User: The target is an Mss4-like protein from Lipomycetaceae: MAPKQQYAELATPPKEGERNVHKICCPYNNCSSIILSPGMGVLRKRIQIPRSFTDREKHEKEQATSEANNVEKELFWVLGDPFDFDNLGFSKSSSAGVKYLACADCDRGPLGYHDSNFVAEDGGKEFLLSANLVLYQ
The starting nanobody, numbered sequentially, is: ELQLVESGGGLVQAGGSLTVSCAASGFTSEAPMEHWSRQAPGKERELVATIYVNGYTKYADTVKGRFTISRDNAKNTLYLQMNSLKPEDTAMYYCARDVWDGTILDYWGQGTQVTVSG

Structure prediction before any mutation:
């Protein structure tokens, strides 16, 4: 069967605004979980995953100055409803209101994040699955 | 008990090559992400190269084409091969490893000095 690929290995990598044509799989060793079915996510650029107290302080500053053009952004598959994922779990919220996404089958993460303080233009929530961390099939 | 130990730093002439290593001990699971960062005197620490659990690699623009991050999972060791070194690459080089324990915990080594002369 087709091997699982990284985003950069795809013959036609999706562009911002496109939906995933591949199923998206857990990247952790010995896990066969499907995290997202084809067509369910939309690719967007968002601020990179916060990873530490030092990164948290920078993340909070970057959020406070989100109008500034100097913040680092990465590609994420965006969903508005966490129940639209196939096999998703969450970490506990940080003090800054961030939860990491994790695989519900193997309990390993991160796969992405959710910022409870973020409100989309339509008033909805966003759950962000990292395009670089996952595998495609 | 969890330790990251960098080694392989030293003095090298401009245009030369050097490999630094980071031995990890006490870690029981795959790291979601590992990276090398560097800090020159008087400057903020900057991310140099990252390797993700799925094998994807990412580099700072200042080192693309010259530096290569790699990992030997059997030895639990992270490498940074540095070619075509410039005096501007002079810095303390740190390895770091993320650990997933229901959240991301970030572990750092103590660093290894790389000095590029000429």
């Amino acid at each position: 069967m087709a091997p699982k690929q990284q985003y950069a290995e795809l013959a036609t990598p999706p562009k911002e605004g496109e939906r995933n044509v591949h199923k998206i799989c857990c990247p952790y060793n010995n896990c066969s979980s499907i995290i997202l079915s084809p067509g369910m996510g939309v690719l967007r650029k968002r601020i990179q995953i916060p990873r530490s107290f030092t990164d948290r302080e920078k993340h909070e500053k970057e959020q406070a100055t989100s109008e500034a053009n100097n913040v680092e952004k990465e590609l994420f598959w965006v969903l508005g409803d966490p129940f639209d994922f196939d096999n998703l779990g969450f970490s506990k919220s940080s003090s800054a209101g961030v939860k990491y996404l994790a695989c519900a089958d193997c309990d390993r993460g991160p796969l992405g994040y959710h910022d409870s303080n973020f409100v989309a233009e339509d008033g909805g929530k966003e759950f962000l699955l990292s395009a670089n961390l996952v595998l495609y099939q | 008990e969890l330790q990251l130990v960098e080694s392989g730093g030293g003095l090298v002439q401009a245009g030369g090559s050097l490999t630094v290593s980071c031995a990890a001990s006490g870690f029981t699971s795959e790291a979601p992400m590992e990276h090398w960062s560097r800090q020159a005197p008087g400057k903020e620490r900057e991310l140099v190269a990252t390797i993700y659990v799925n094998g994807y690699t990412k580099y700072a623009d200042t080192v693309k084409g010259r530096f290569t991050i790699s990992r030997d999972n059997a030895k639990n060791t992270l490498y940074l091969q540095m070619n075509s070194l410039k005096p501007e690459d002079t810095a303390m080089y740190y390895c770091a490893r993320d650990v997933w324990d229901g959240t991301i915990l970030d572990y750092w080594g103590q660093g290894t000095q790389v000095t590029v002369s000429g």

Expert: Every structure and every gain, loss or tie described here is computed, not measured.

User: True or false: with Met33Tyr + Trp100Tyr, predicted binding falls below that of the starting design.

Expert: False; it is about the same, so the start remains the incumbent. At binder position 100, tyrosine keeps tryptophan's packing against target Tyr100, Ala102 and Arg108 through Pro110, but loses a hydrogen bond to the Asp107 backbone. Position 33 trades target Arg51 for Leu133.

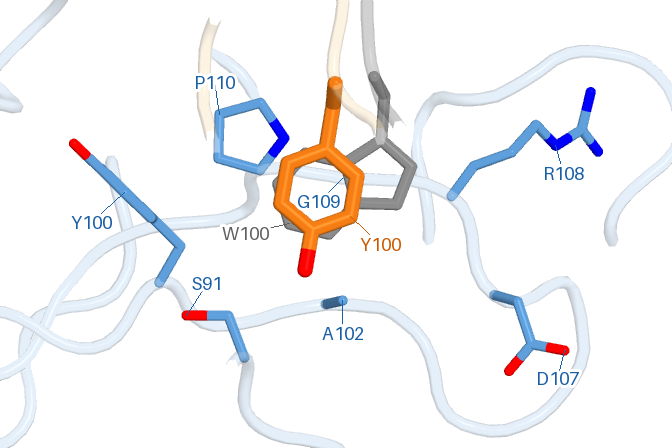
Trp100Tyr near target Tyr100, Asp107 and Pro110, with the old side chain gray, the new orange and target residues blue. In every panel, a dashed line is a polar contact in that particular model; the text goes by what most predictions agree on, which may be fewer bonds.

User: Give a verdict on Ile104Leu: tighter, looser or the same?

Expert: Tighter, as modelled, and it becomes the incumbent. Both isomers rest against target Arg51, Tyr100 and Pro110, but leucine adds a backbone-to-backbone hydrogen bond with target Ser52. Moving the branch away from the main chain may let this part of CDR3 settle closer.

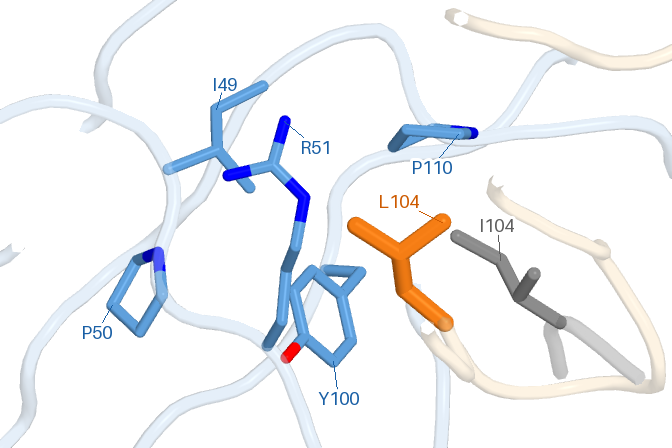
Ile104Leu beside target Arg51, Tyr100 and Pro110.

User: Is Glu30Gln + Trp100His expected to keep, gain or lose binding?

Expert: Likely to lose a great deal. In the incumbent, Glu30 of CDR1 forms a salt bridge with target Arg108, which the binder's Trp100 also touches. This candidate has no reliable placement, so its contacts are unknown, and the pair alone cannot show which substitution matters.

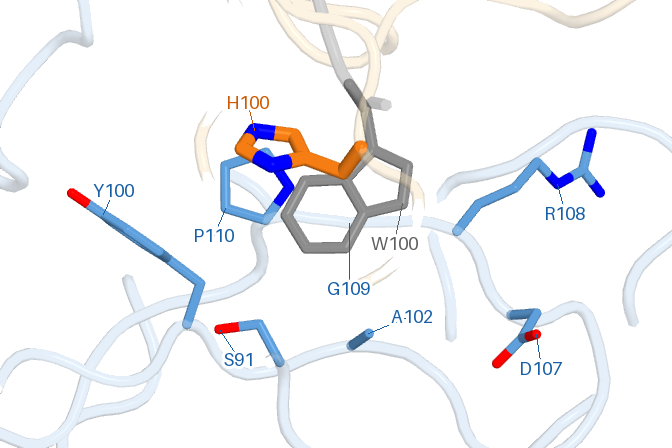
Trp100His near target Tyr100, Arg108 and Pro110.

User: Would Thr103Val be a step backward?

Expert: No, the prediction is more like standing still, and the incumbent stays. Threonine in CDR3 only grazes target Tyr100, and valine makes no lasting contact, so the hydroxyl seems to contribute little.

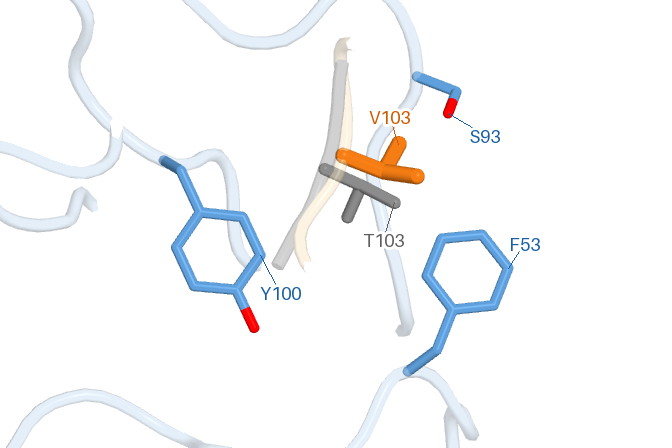
Thr103Val with target Phe53, Ser93 and Tyr100.

User: Compare Pro32Val with the incumbent: which is predicted to bind more tightly?

Expert: The incumbent. Valine still meets target Tyr28 and Pro110, but binder Glu30 loses its contacts with target Tyr28 and the Asn29 backbone, and binder Lys58 loses a salt bridge to target Glu72. Proline's rigid ring may hold CDR1 in shape.

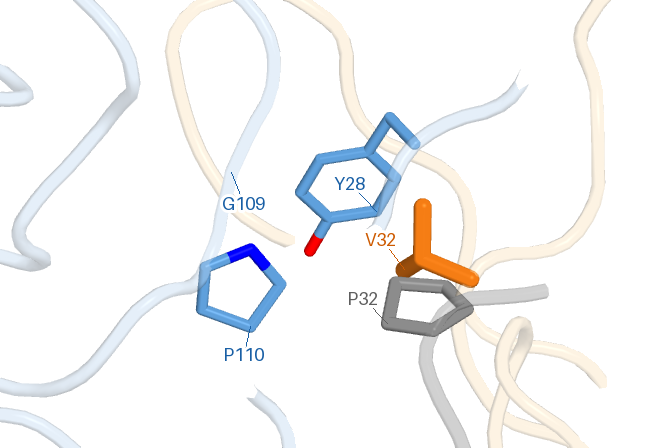
Pro32Val beside target Tyr28, Gly109 and Pro110.

User: True or false: Trp100His alone weakens predicted binding.

Expert: True, severely, and no dependable bound arrangement emerges. Histidine is smaller and more polar than tryptophan or tyrosine, and probably cannot cover the target patch around Tyr100, Ala102 and Pro110.

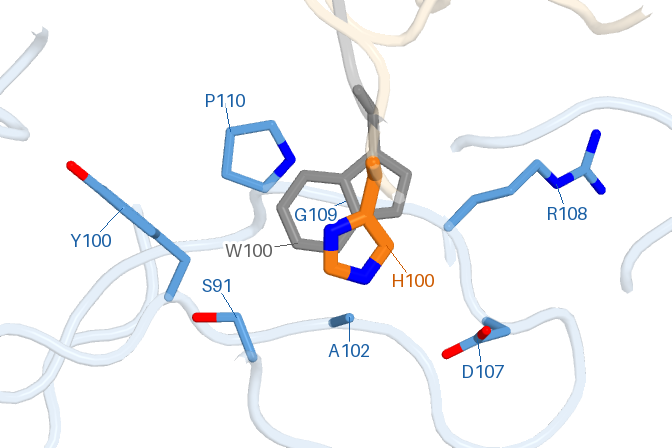
Trp100His with target Tyr100, Ala102 and Pro110.

User: What is the verdict on Pro32Trp + Trp100Ser: tighter, looser or the same?

Expert: Far looser, by prediction, with a position too uncertain to read contacts from. Both original residues lean on target Pro110. Tryptophan may crowd CDR1 while serine strips CDR3 of a broad packing surface, but their effects cannot be separated.

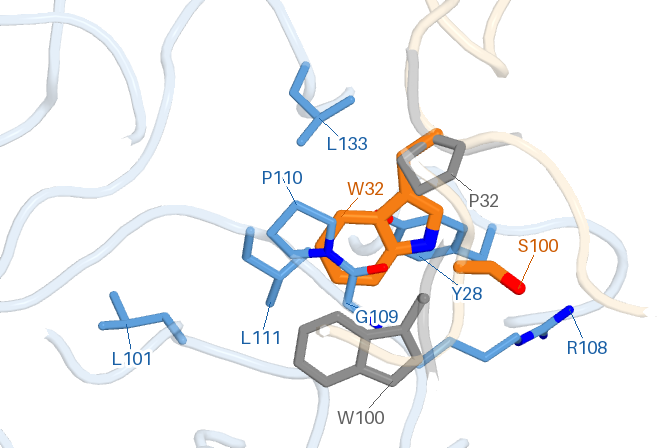
Pro32Trp + Trp100Ser laid onto the incumbent's pose, near target Tyr28, Arg108 and Pro110.

User: Should Asp98Gln keep, gain or lose binding?

Expert: It is expected to keep it, and the incumbent stays. Aspartate in CDR3 forms a salt bridge with target Arg51, whereas neutral glutamine finds no consistent partner. That bridge appears dispensable here.

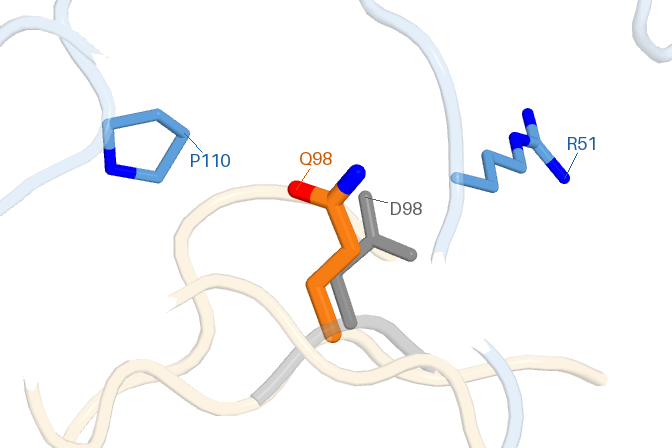
Asp98Gln near target Arg51 and Pro110.

User: Would Leu105Tyr + Asp106Glu set the binder back?

Expert: No, it is a predicted step forward, and both CDR3 substitutions join the incumbent. Position 105 leaves target Ser52 and just brushes Thr54 and Asp55. Position 106 gives up contacts with target Ser52 and Phe53 but adds a salt bridge to its packing on Arg51. Glutamate's longer reach may help, though neither substitution can take sole credit.

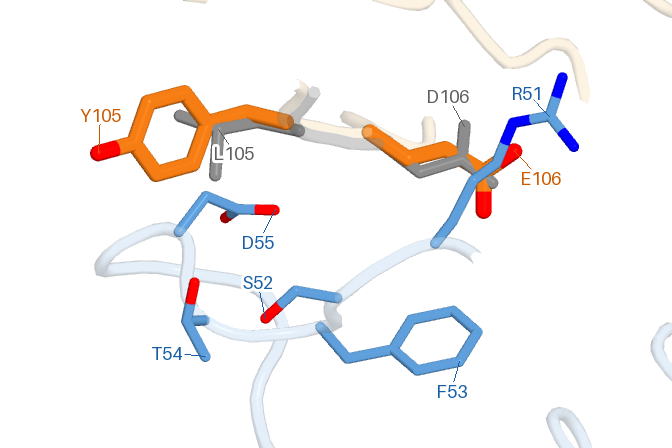
Leu105Tyr + Asp106Glu along target Arg51 through Asp55.

User: Which should bind more tightly, Pro32Val + Val53Ile or the incumbent?

Expert: The incumbent, by a wide computed margin. Position 32 keeps its partners, but binder Glu30 lets go of target Tyr28, Asn29 and Arg108. In CDR2, the larger isoleucine keeps target Tyr28 and loses Pro27. Binder Glu106 also comes near the like-charged target Asp55.

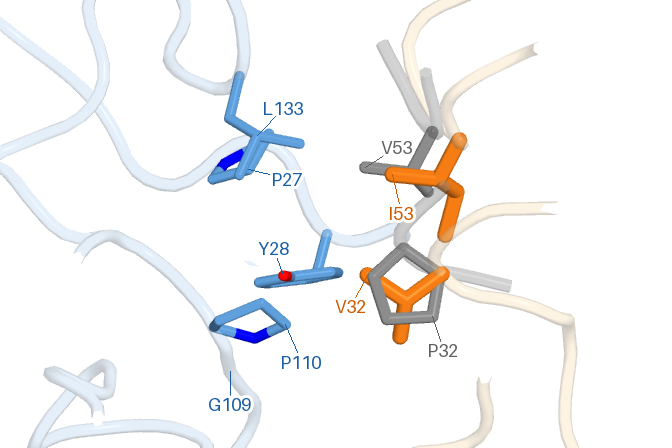
Pro32Val + Val53Ile beside target Pro27, Tyr28 and Pro110.

User: True or false: with Pro32Val alone, this incumbent no longer binds as well.

Expert: True, and the predicted loss is large even without Val53Ile. Valine again preserves the local packing while binder Glu30 loses target Tyr28 and the Asn29 backbone, which supports a loop-shaping role for proline.

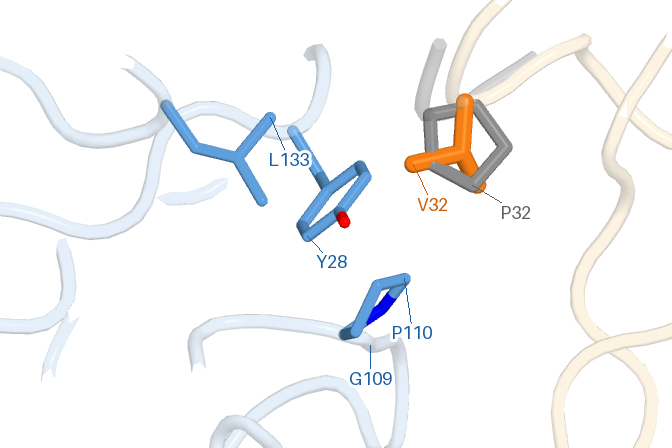
Pro32Val with target Tyr28, Pro110 and Leu133.

User: Give a verdict on Tyr52Asn + Glu106Asp: tighter, looser or the same?

Expert: Looser, in the prediction. In CDR2, Tyr52 hydrogen-bonds to target Glu74 and lies against Asn132 and Leu133. The smaller asparagine keeps Leu133 and bonds to the Asn132 backbone but loses Glu74, while binder Tyr56 slips off target Gln6 and Ala8. Aspartate at 106 retains the salt bridge to target Arg51 without the packing. Either substitution could be responsible.

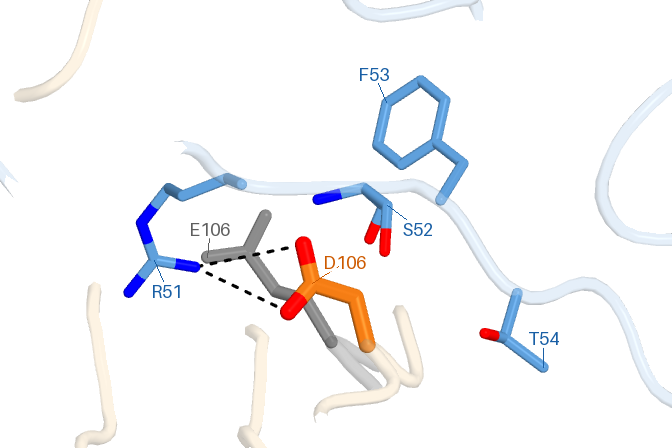
Glu106Asp beside target Arg51 through Thr54.

User: Is Gly55Gln expected to keep, gain or lose binding?

Expert: Likely to keep it, leaving the incumbent in place. Both residues only skim target Gln6, so the added CDR2 side chain seems to find nothing useful to grip.

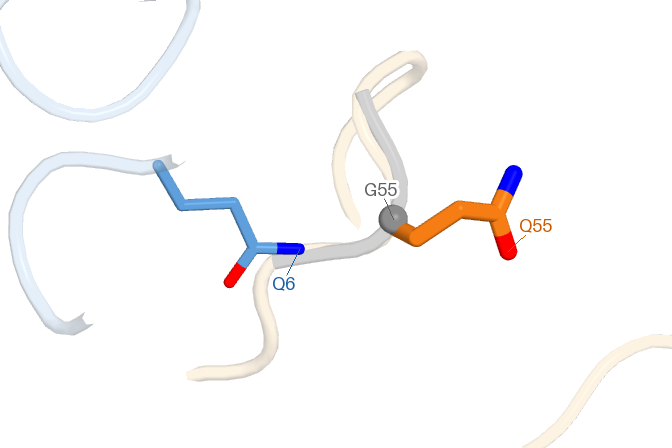
Gly55Gln near target Gln6.

User: Would Glu30Gln alone be a step backward?

Expert: No, modelled binding holds level, and the incumbent stays. Glutamine gives up the salt bridge with target Arg108, but keeps the Tyr28 contact and the bond to the Asn29 backbone, and adds packing and another hydrogen bond with Asn29. The charge appears optional, which points to histidine as the problem in Glu30Gln + Trp100His.

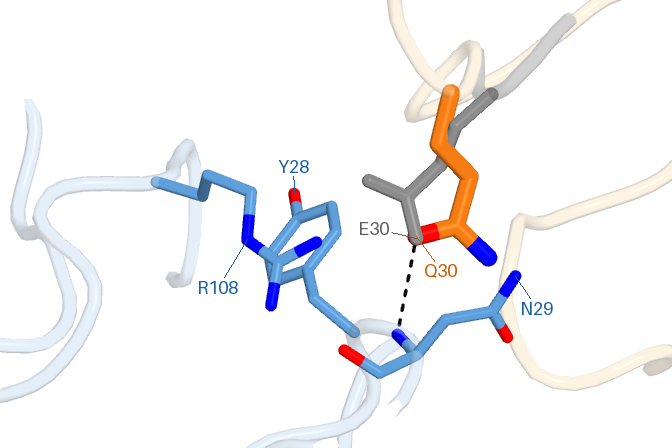
Glu30Gln with target Tyr28, Asn29 and Arg108.

User: Compare Asn54Thr with the incumbent: which is predicted to bind more tightly?

Expert: The Asn54Thr candidate, which becomes the incumbent. This CDR2 position drops hydrogen bonds to target Gln6, Leu133 and Val134, keeps the one to the Asn132 backbone, and now nestles against Val134 as well as Leu133 and Leu135. Threonine's methyl group may suit that nonpolar stretch better than an amide does.

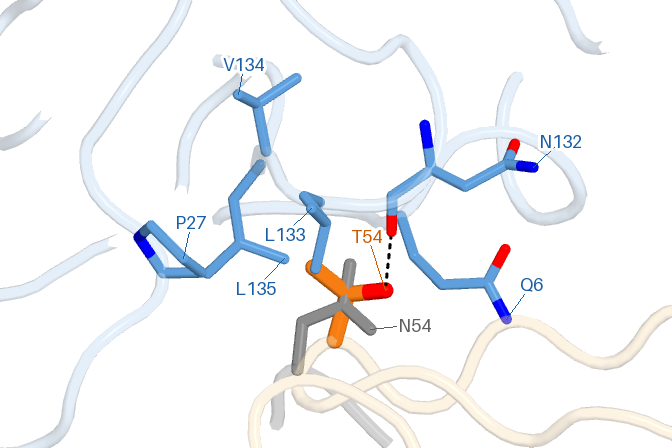
Asn54Thr beside target Gln6 and Asn132 through Leu135.

User: Which design comes out best overall?

Expert: The one carrying Asn54Thr + Ile104Leu + Leu105Tyr + Asp106Glu: ELQLVESGGGLVQAGGSLTVSCAASGFTSEAPMEHWSRQAPGKERELVATIYVTGYTKYADTVKGRFTISRDNAKNTLYLQMNSLKPEDTAMYYCARDVWDGTLYEYWGQGTQVTVSG
It is predicted to bind far better than the start, with a confidently modelled interface.

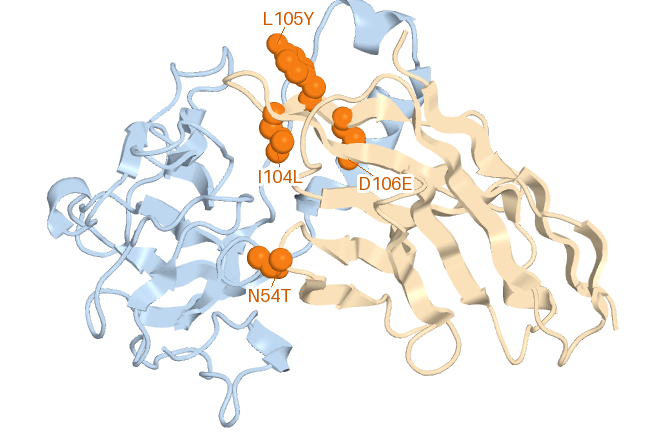
The whole final complex, with the target pale blue, the binder pale orange and side chains that differ from the start as orange spheres.

User: What does this target want from a binder?

Expert: In CDR3, the predictions favor a large aromatic at 100 and leucine at 104, both against target Tyr100 and Pro110. They also favor tyrosine at 105 together with glutamate at 106, whose acid pairs with target Arg51. In CDR2, they prefer threonine at 54 along target Leu133 through Leu135, and possibly tyrosine at 52. In CDR1, they favor proline at 32 and accept glutamate or glutamine at 30, either of which bonds to target Asn29.

Gly55Gln, Asp98Gln and Thr103Val make little predicted difference. The changes to avoid are histidine, and probably other small polar residues, at 100, replacing Pro32 even when its packing survives, and shortening 52 and 106 together.